Mutating a minibinder against a bacterial STAS domain-containing protein

The target was a bacterial STAS domain-containing protein.

Target sequence: MLNVIKEQKDAALLVRLVGSIEEGVQFEQLLGNVPAELIVNCKEVPRINSVGVKAWIRYFQSLQTKGVRLRFVECSSAIIEQVNLISNFVPADSVESFFVPFACTKCKSELLGLYSSAAIKKLQGNVPAQTCPKCGGSAEFDDIPEEYFGFLTR

Starting binder sequence: GRLREAERAEQERRKAIWLRHIGRVLRRYLFRERFKGEAGQAELRAVIARLAKLTPAEVKAVYERVMAAFREFIAQ

The two are predicted to dock like this:
């Protein structure tokens, strides 16, 4: 079930997507009228299934065709997975920030770090280890850089 | 030497990540109905266990084929 929280930000609309994107999603009804600039916060989207992916592509491509400037922020790993797999999932360079997965080498706890696309590009994908909040051990990036960050070099 | 050992360790790390992504795509997208429920999840674990016996290079090849199939599925 997907819910949307909306906030007008000057000339832009900020929408926060909350929940899974799956069968029955109706983006046009959930978002309503969209101004020339739309900021989409994906922090709380843990899953998107194949039906959801098709609905997503159809809807956001329709907005892009209408000239809406799309900005995707705080993208969950579920969304980044689709961005990497599907070249037209979002407009080029429209992902501004996203979550990076880490796993503690000591206690195996998983954690997420939020990074801007610009910061990851500056680091050339060399994301430094984090201190594990559970045990104080070293938490290291838990994916393959050329794969997880692949969308930044297309 | 230490450089060759480090390279093998990195390839095993990548293999584990590829297996995780293979399993996720098979379960969530390509064979969703087949791998539903307890019996389906057990079948998927058995498939992944068989893949885990392959070399990292072979697992990467499977991963790339699974990703290509996923792209085709979405394009429909």
């Amino acid at each position: 079930m997907l819910n949307v929280i909306k906030e007008q930000k000057d000339a832009a609309l900020l929408v926060r997507l909350v929940g899974s994107i799956e069968e029955g999603v109706q983006f046009e009804q959930l978002l309503g009228n969209v101004p020339a600039e739309l900021i989409v916060n994906c922090k709380e989207v843990p899953r998107i299934n194949s039906v959801g992916v098709k609905a997503w592509i159809r809807y956001f491509q329709s907005l892009q065709t209408k000239g809406v400037r799309l900005r995707f922020v705080e993208c969950s790993s579920a969304i980044i997975e689709q961005v990497n797999l599907i070249s037209n999932f979002v407009p080029a360079d429209s992902v501004e920030s996203f979550f990076v997965p880490f796993a503690c080498t000591k206690c195996k706890s998983e954690l997420l770090g939020l990074y801007s696309s610009a910061a990851i590009k500056k680091l050339q994908g060399n994301v430094p280890a984090q201190t594990c909040p559970k045990c104080g051990g070293s938490a290291e990036f838990d994916d393959i850089p050329e794969e997880y960050f692949g969308f930044l070099t297309r | 030497g230490r450089l060759r050992e480090a390279e093998r360790a990195e390839q095993e790390r990548r293999k584990a990540i590829w297996l995780r992504h293979i399993g996720r795509v098979l379960r969530r997208y390509l064979f969703r109905e087949r791998f539903k429920g307890e019996a389906g999840q057990a079948e998927l674990r058995a498939v992944i266990a068989r893949l885990a016996k392959l070399t990292p290079a072979e697992v990467k090849a499977v991963y790339e084929r699974v990703m290509a199939a996923f792209r085709e599925f979405i394009a429909q």

All structures and effects on binding described here came from predicted complexes and were not measured.

The first variant carried R20G in helix 1 of the binder, where Arg20 formed a salt bridge with target Asp142 and a hydrogen bond to its backbone. The calculation disfavored it, and the starting design remained the parent. No reliable bound arrangement emerged, probably because glycine could supply neither interaction.

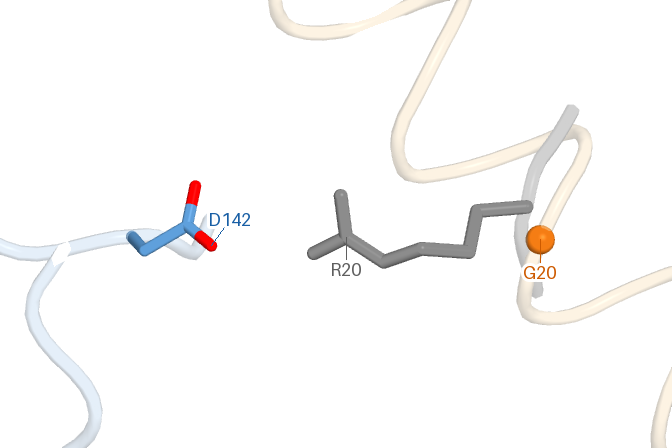
R20G beside target Asp142, with the old side chain in gray, the new residue in orange and the target in blue. The close-ups each come from a single predicted structure, whose polar contacts are dashed; the text goes by what most predictions agree on, which may be fewer bonds.

R28D reversed the charge of binder Arg28, a helix 1 residue without a consistent target partner. The modelled interface improved greatly, and this variant became the parent. Asp28 had no consistent partner either, while binder Phe70 gained packing against target Glu81 and binder Arg13 lost its bond to the target Phe141 backbone. These contacts hardly explained so large a gain, though a negative charge may have suited nearby target Arg47.

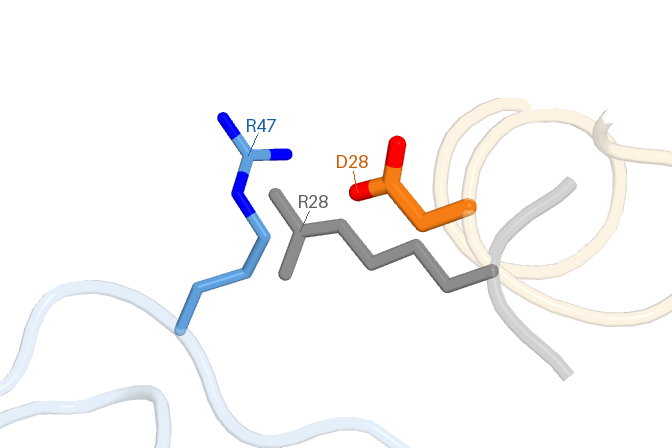
R28D with target Arg47.

The next variant paired I17L in helix 1 with I74V in helix 3. Binder Ile17 lay against target Asp143 and Ile144, and Ile74 against target Ser50 and Ile86. Predicted affinity decreased. Leu17 kept both partners, whereas Val74 reached only Ile86. The shorter valine may have loosened the packing, but the two effects could not be separated.

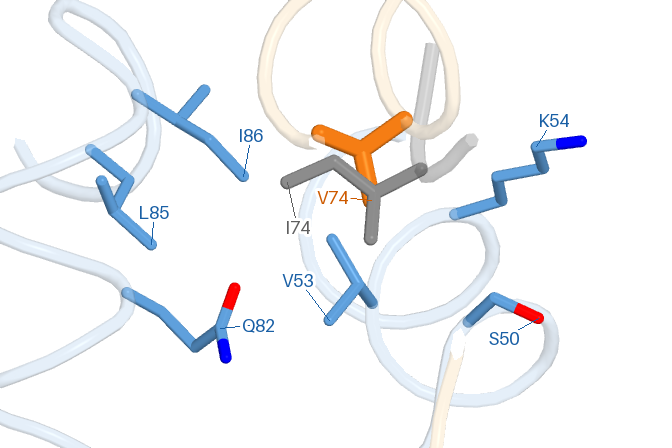
I74V among target Ser50, Val53, Leu85 and Ile86.

I74W placed a large aromatic ring where binder Ile74 met target Ser50 and Ile86. This mutation was disfavored by the calculation. Trp74 touched target Val53, Lys54 and Ile86, and new contacts appeared elsewhere, but binder Phe70 left target Glu81 and the backbone of binder Gln76 lost its hydrogen bond to Lys54. The ring may have displaced the end of helix 3.

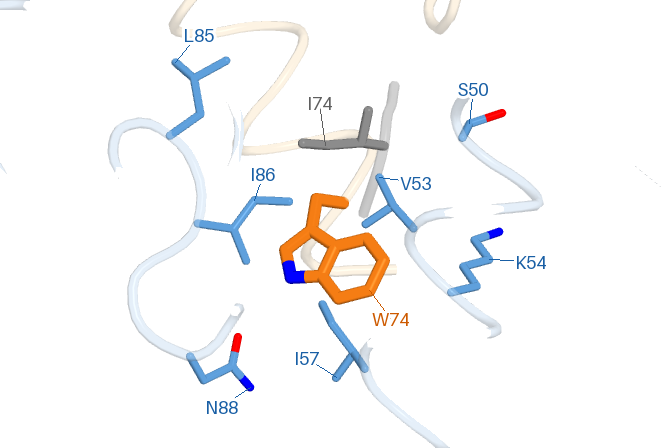
I74W among target Ser50, Val53, Lys54 and Ile86.

F70M replaced binder Phe70, which rested on target Glu81 and Leu85 from helix 3. Predicted affinity was essentially unchanged, and the parent was retained. Met70 kept only Leu85, with several contacts shifting elsewhere, suggesting that an aromatic ring was dispensable here.

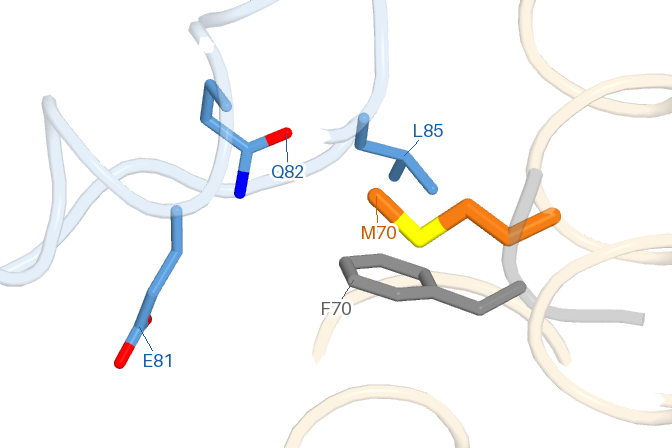
F70M with target Glu81, Gln82 and Leu85.

I17W enlarged the binder side chain lying against target Asp143 and Ile144. The modelled interface deteriorated sharply. The binder could no longer be placed with confidence, perhaps because tryptophan was too bulky to fit between helix 1 and this target loop.

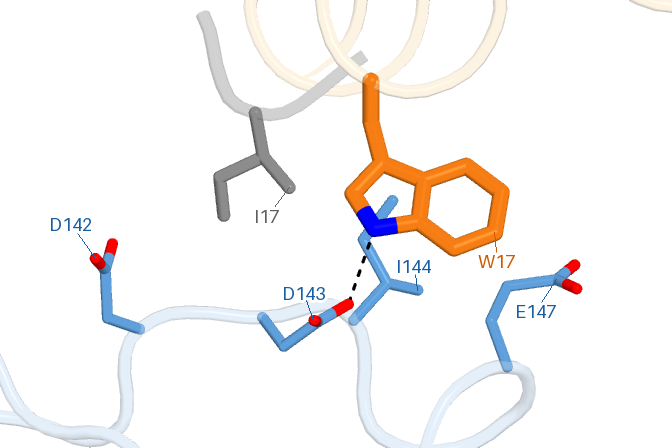
I17W with target Asp142, Asp143, Ile144 and Glu147.

F70K introduced a positive charge where binder Phe70 contacted target Glu81 and Leu85. The calculation favored this variant, which became the parent. Lys70 still packed against Leu85 and added a hydrogen bond to target Gln82, so its hydrocarbon stem and polar tip probably both suited this mixed surface. Elsewhere, binder Asp28 and target Ser50 formed a hydrogen bond between their backbones, while binder Ile74 lost contact with Ser50.

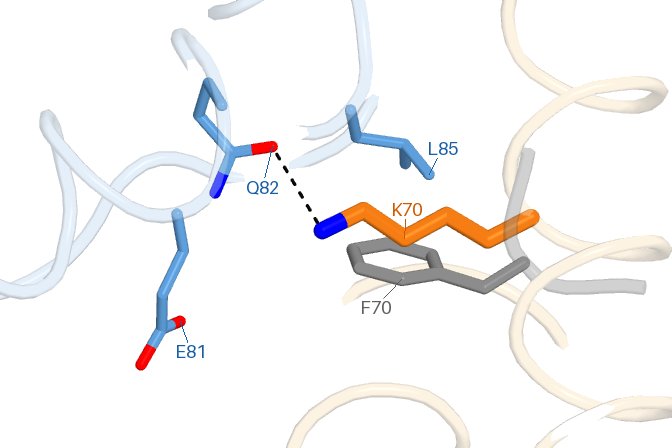
F70K with target Glu81, Gln82 and Leu85.

I17R and Y29R were then combined in helix 1. Binder Ile17 touched target Asp143 and Ile144, while Tyr29 packed against target Asn49, Ser50 and Val53 and hydrogen-bonded to Gln82 and the Ile48 backbone. Predicted affinity decreased. Arg17 formed a salt bridge with target Asp143, and Arg29 one with target Glu23. However, the tyrosine's contacts disappeared, as did the bonds from binder Arg20 and His21 to target Asp142 and Asp143. The new charge pairs apparently did not repay those losses.

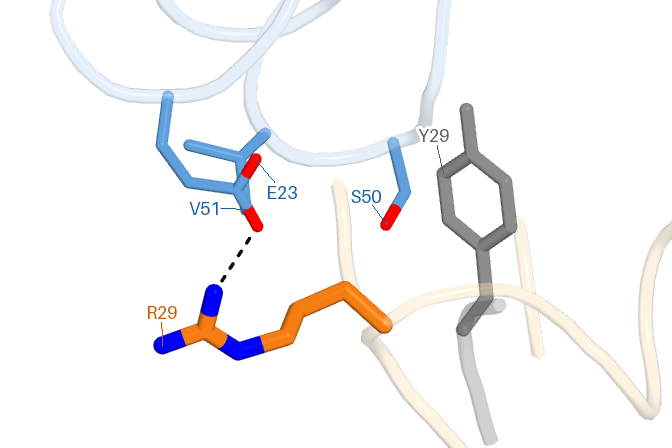
Y29R with target Glu23, Ser50 and Val51, the parent binder overlaid on the new pose.

R20I put a branched hydrophobic residue in place of the binder arginine that held target Asp142. The modelled interface deteriorated. Ile20 found no lasting partner. Together with R20G, this suggested that the position needed arginine's reach and charge.

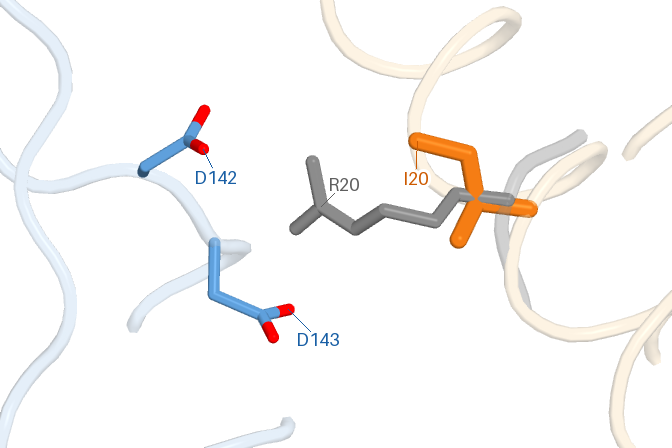
R20I with target Asp142 and Asp143.

In helix 1, R24Y replaced binder Arg24, which formed a salt bridge with target Glu81. The calculation showed no clear preference, so the parent stayed. Tyr24 only grazed Glu81, while binder Arg20 gained a salt bridge with target Asp143 that may have offset the loss.

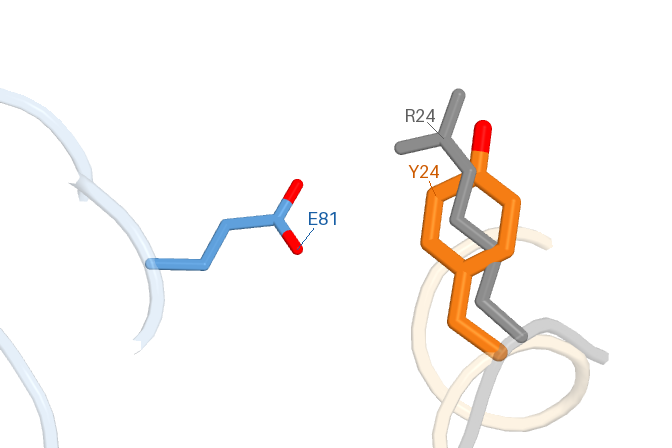
R24Y with target Glu81.

W18I shrank binder Trp18, a helix 1 residue resting on target Ile144. The result was a decrease in predicted affinity. Ile18 still touched Ile144, so the contacts offered no clear explanation, although a shorter side chain may have covered less of the target.

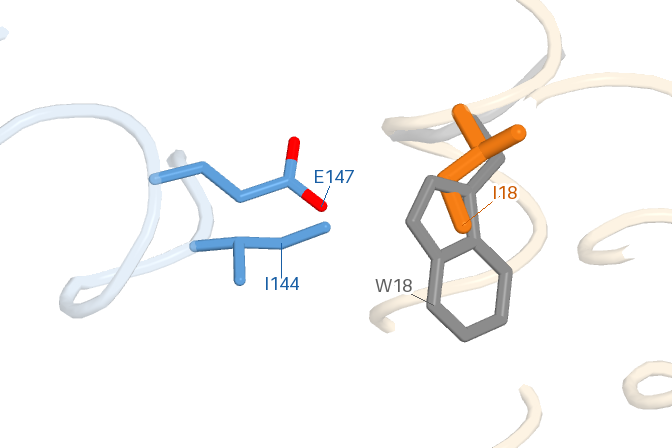
W18I with target Ile144 and Glu147.

R13Y and Y63H altered helices 1 and 3 together. Binder Arg13 hydrogen-bonded to the target Asp143 backbone, and Tyr63 both packed against and hydrogen-bonded to target Glu147. The calculation strongly disfavored the pair. Tyr13 bonded to the backbones of target Phe141 and Asp143, but His63 scarcely reached Glu147, and binder His21 and Asp28 lost their hydrogen bonds to target Asp143 and Ser50. Losing the hold on Glu147 was a plausible cause, though Y63H was not tested alone.

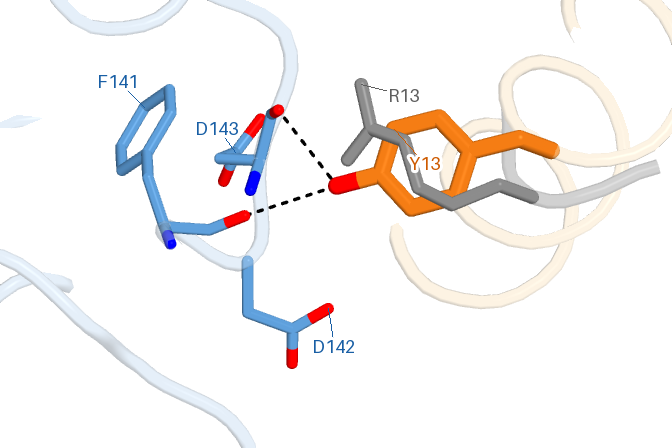
R13Y with target Phe141, Asp142 and Asp143.

W18R and F73H replaced two aromatic binder residues, Trp18 against target Ile144 and, in helix 3, Phe73 against target Ser50. Predicted affinity increased, and both mutations passed into the parent. Arg18 preserved the Ile144 packing and added a salt bridge with target Glu147. His73 hydrogen-bonded to Ser50 and, through its own backbone, to target Lys54. Each kept an old partner while adding polar interactions, so either or both could have contributed.

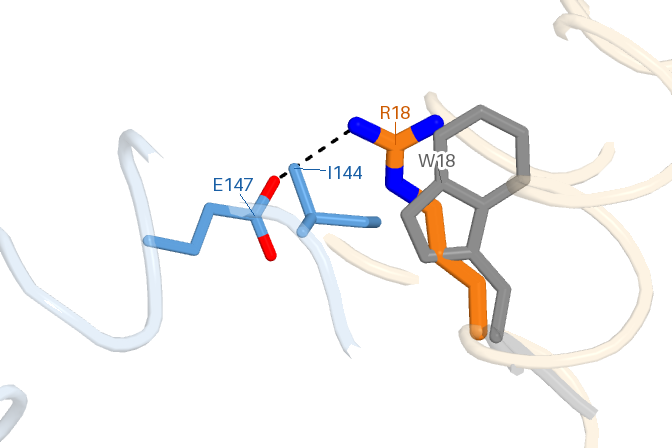
W18R with target Ile144 and Glu147.

R14P was combined with Y63T. In helix 1, binder Arg14 lay against target Ile144 and formed a salt bridge with Glu146, while binder Tyr63 held target Glu147. The modelled interface deteriorated severely, leaving no trustworthy placement of the binder. Proline may have disrupted the helix, and threonine was probably too short to replace tyrosine, but their shares remained unknown.

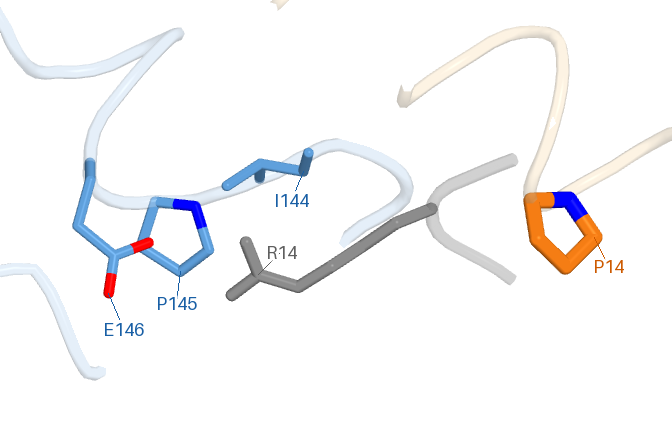
R14P with target Ile144, Pro145 and Glu146.

R13I and I17R swapped two residue types along binder helix 1. Arg13 bonded to the target Asp143 backbone, and Ile17 touched target Asp143 and Ile144. The swap was disfavored by the calculation. Ile13 made no persistent contact, whereas Arg17 kept the packing, bonded to the target Phe141 and Asp143 backbones and formed a salt bridge with Asp142. Binder Arg14 lost its packing on Ile144, hinting that the helix sat less well despite the added bonds.

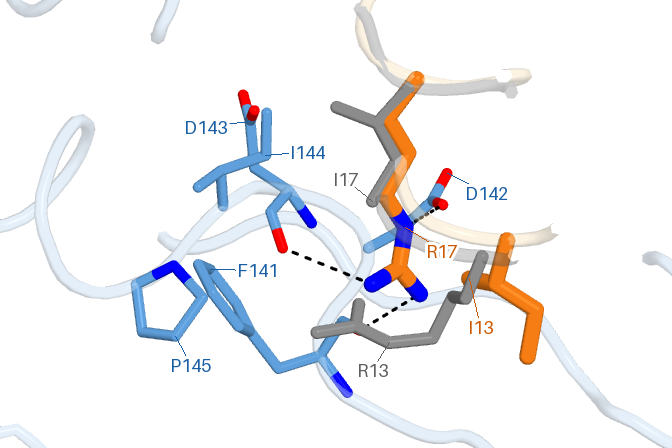
I17R and R13I along the target stretch from Phe141 to Pro145.

R13Y was also paired with R32H. Binder Arg13 held the target Asp143 backbone, and Arg32, in a binder loop, formed a salt bridge with target Glu23. Predicted affinity decreased. Tyr13 bonded to the target Phe141 backbone instead, His32 had no regular partner, and binder His21 and Tyr29 lost packing against target Glu81 and Val53, respectively. Removing positive charge near acidic target residues may have been costly at either site.

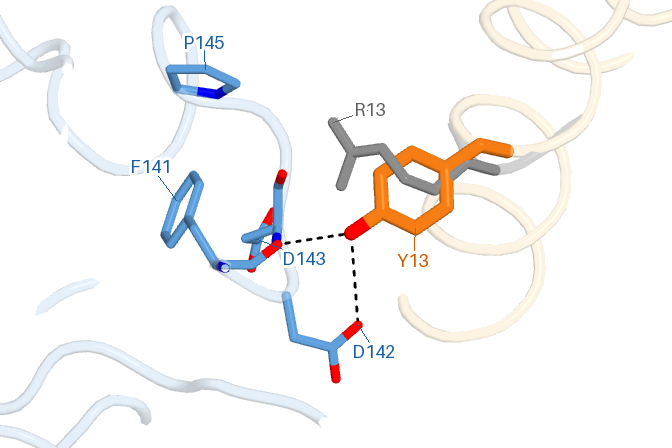
R13Y with target Phe141, Asp142, Asp143 and Pro145.

The best design carried R28D, F70K, W18R and F73H. Its interface was predicted with confidence, and the calculation strongly favored it over the start.

Final binder sequence: GRLREAERAEQERRKAIRLRHIGRVLRDYLFRERFKGEAGQAELRAVIARLAKLTPAEVKAVYERVMAAKREHIAQ

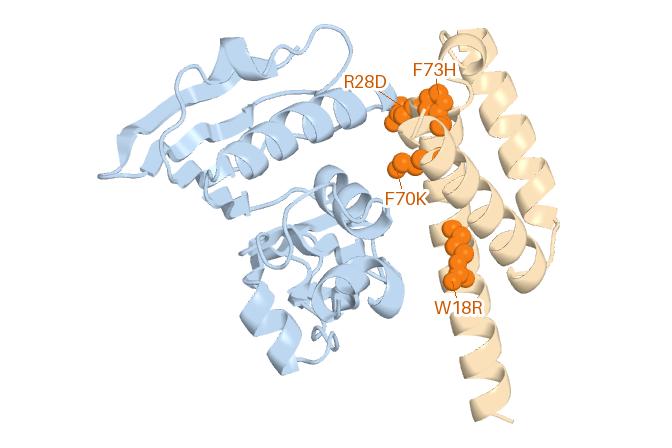
The final complex, with the target in pale blue, the binder in pale orange and the mutated side chains as orange spheres.

Overall, the predictions favored a binder that met the target's acidic stretch from Asp142 to Glu147 with long, positive side chains at positions 13, 14, 18 and 20. These surrounded a compact hydrophobic Ile17, supported by hydrogen bonds from binder His21 and Tyr63. The charge preference was local: binder Arg32 paired with target Glu23, but position 28 favored aspartate, which formed a salt bridge with target Arg47 in the final model.

Across the rest of the site, the predictions favored side chains that combined packing with hydrogen bonding, such as binder Tyr29 against target Ile48 to Val53 and binder Lys70 against target Gln82 and Leu85. The best design also had a polar His73 beside target Ser50 and a medium-sized hydrophobic Ile74 on target Val53 and Ile86. The calculation disfavored tryptophan at 17 or 74, isoleucine at 18 and loss of Arg20. Less certainly, because the mutations came in pairs, it also argued against proline in helix 1 and against replacing Arg13, Tyr29, Arg32 or Tyr63.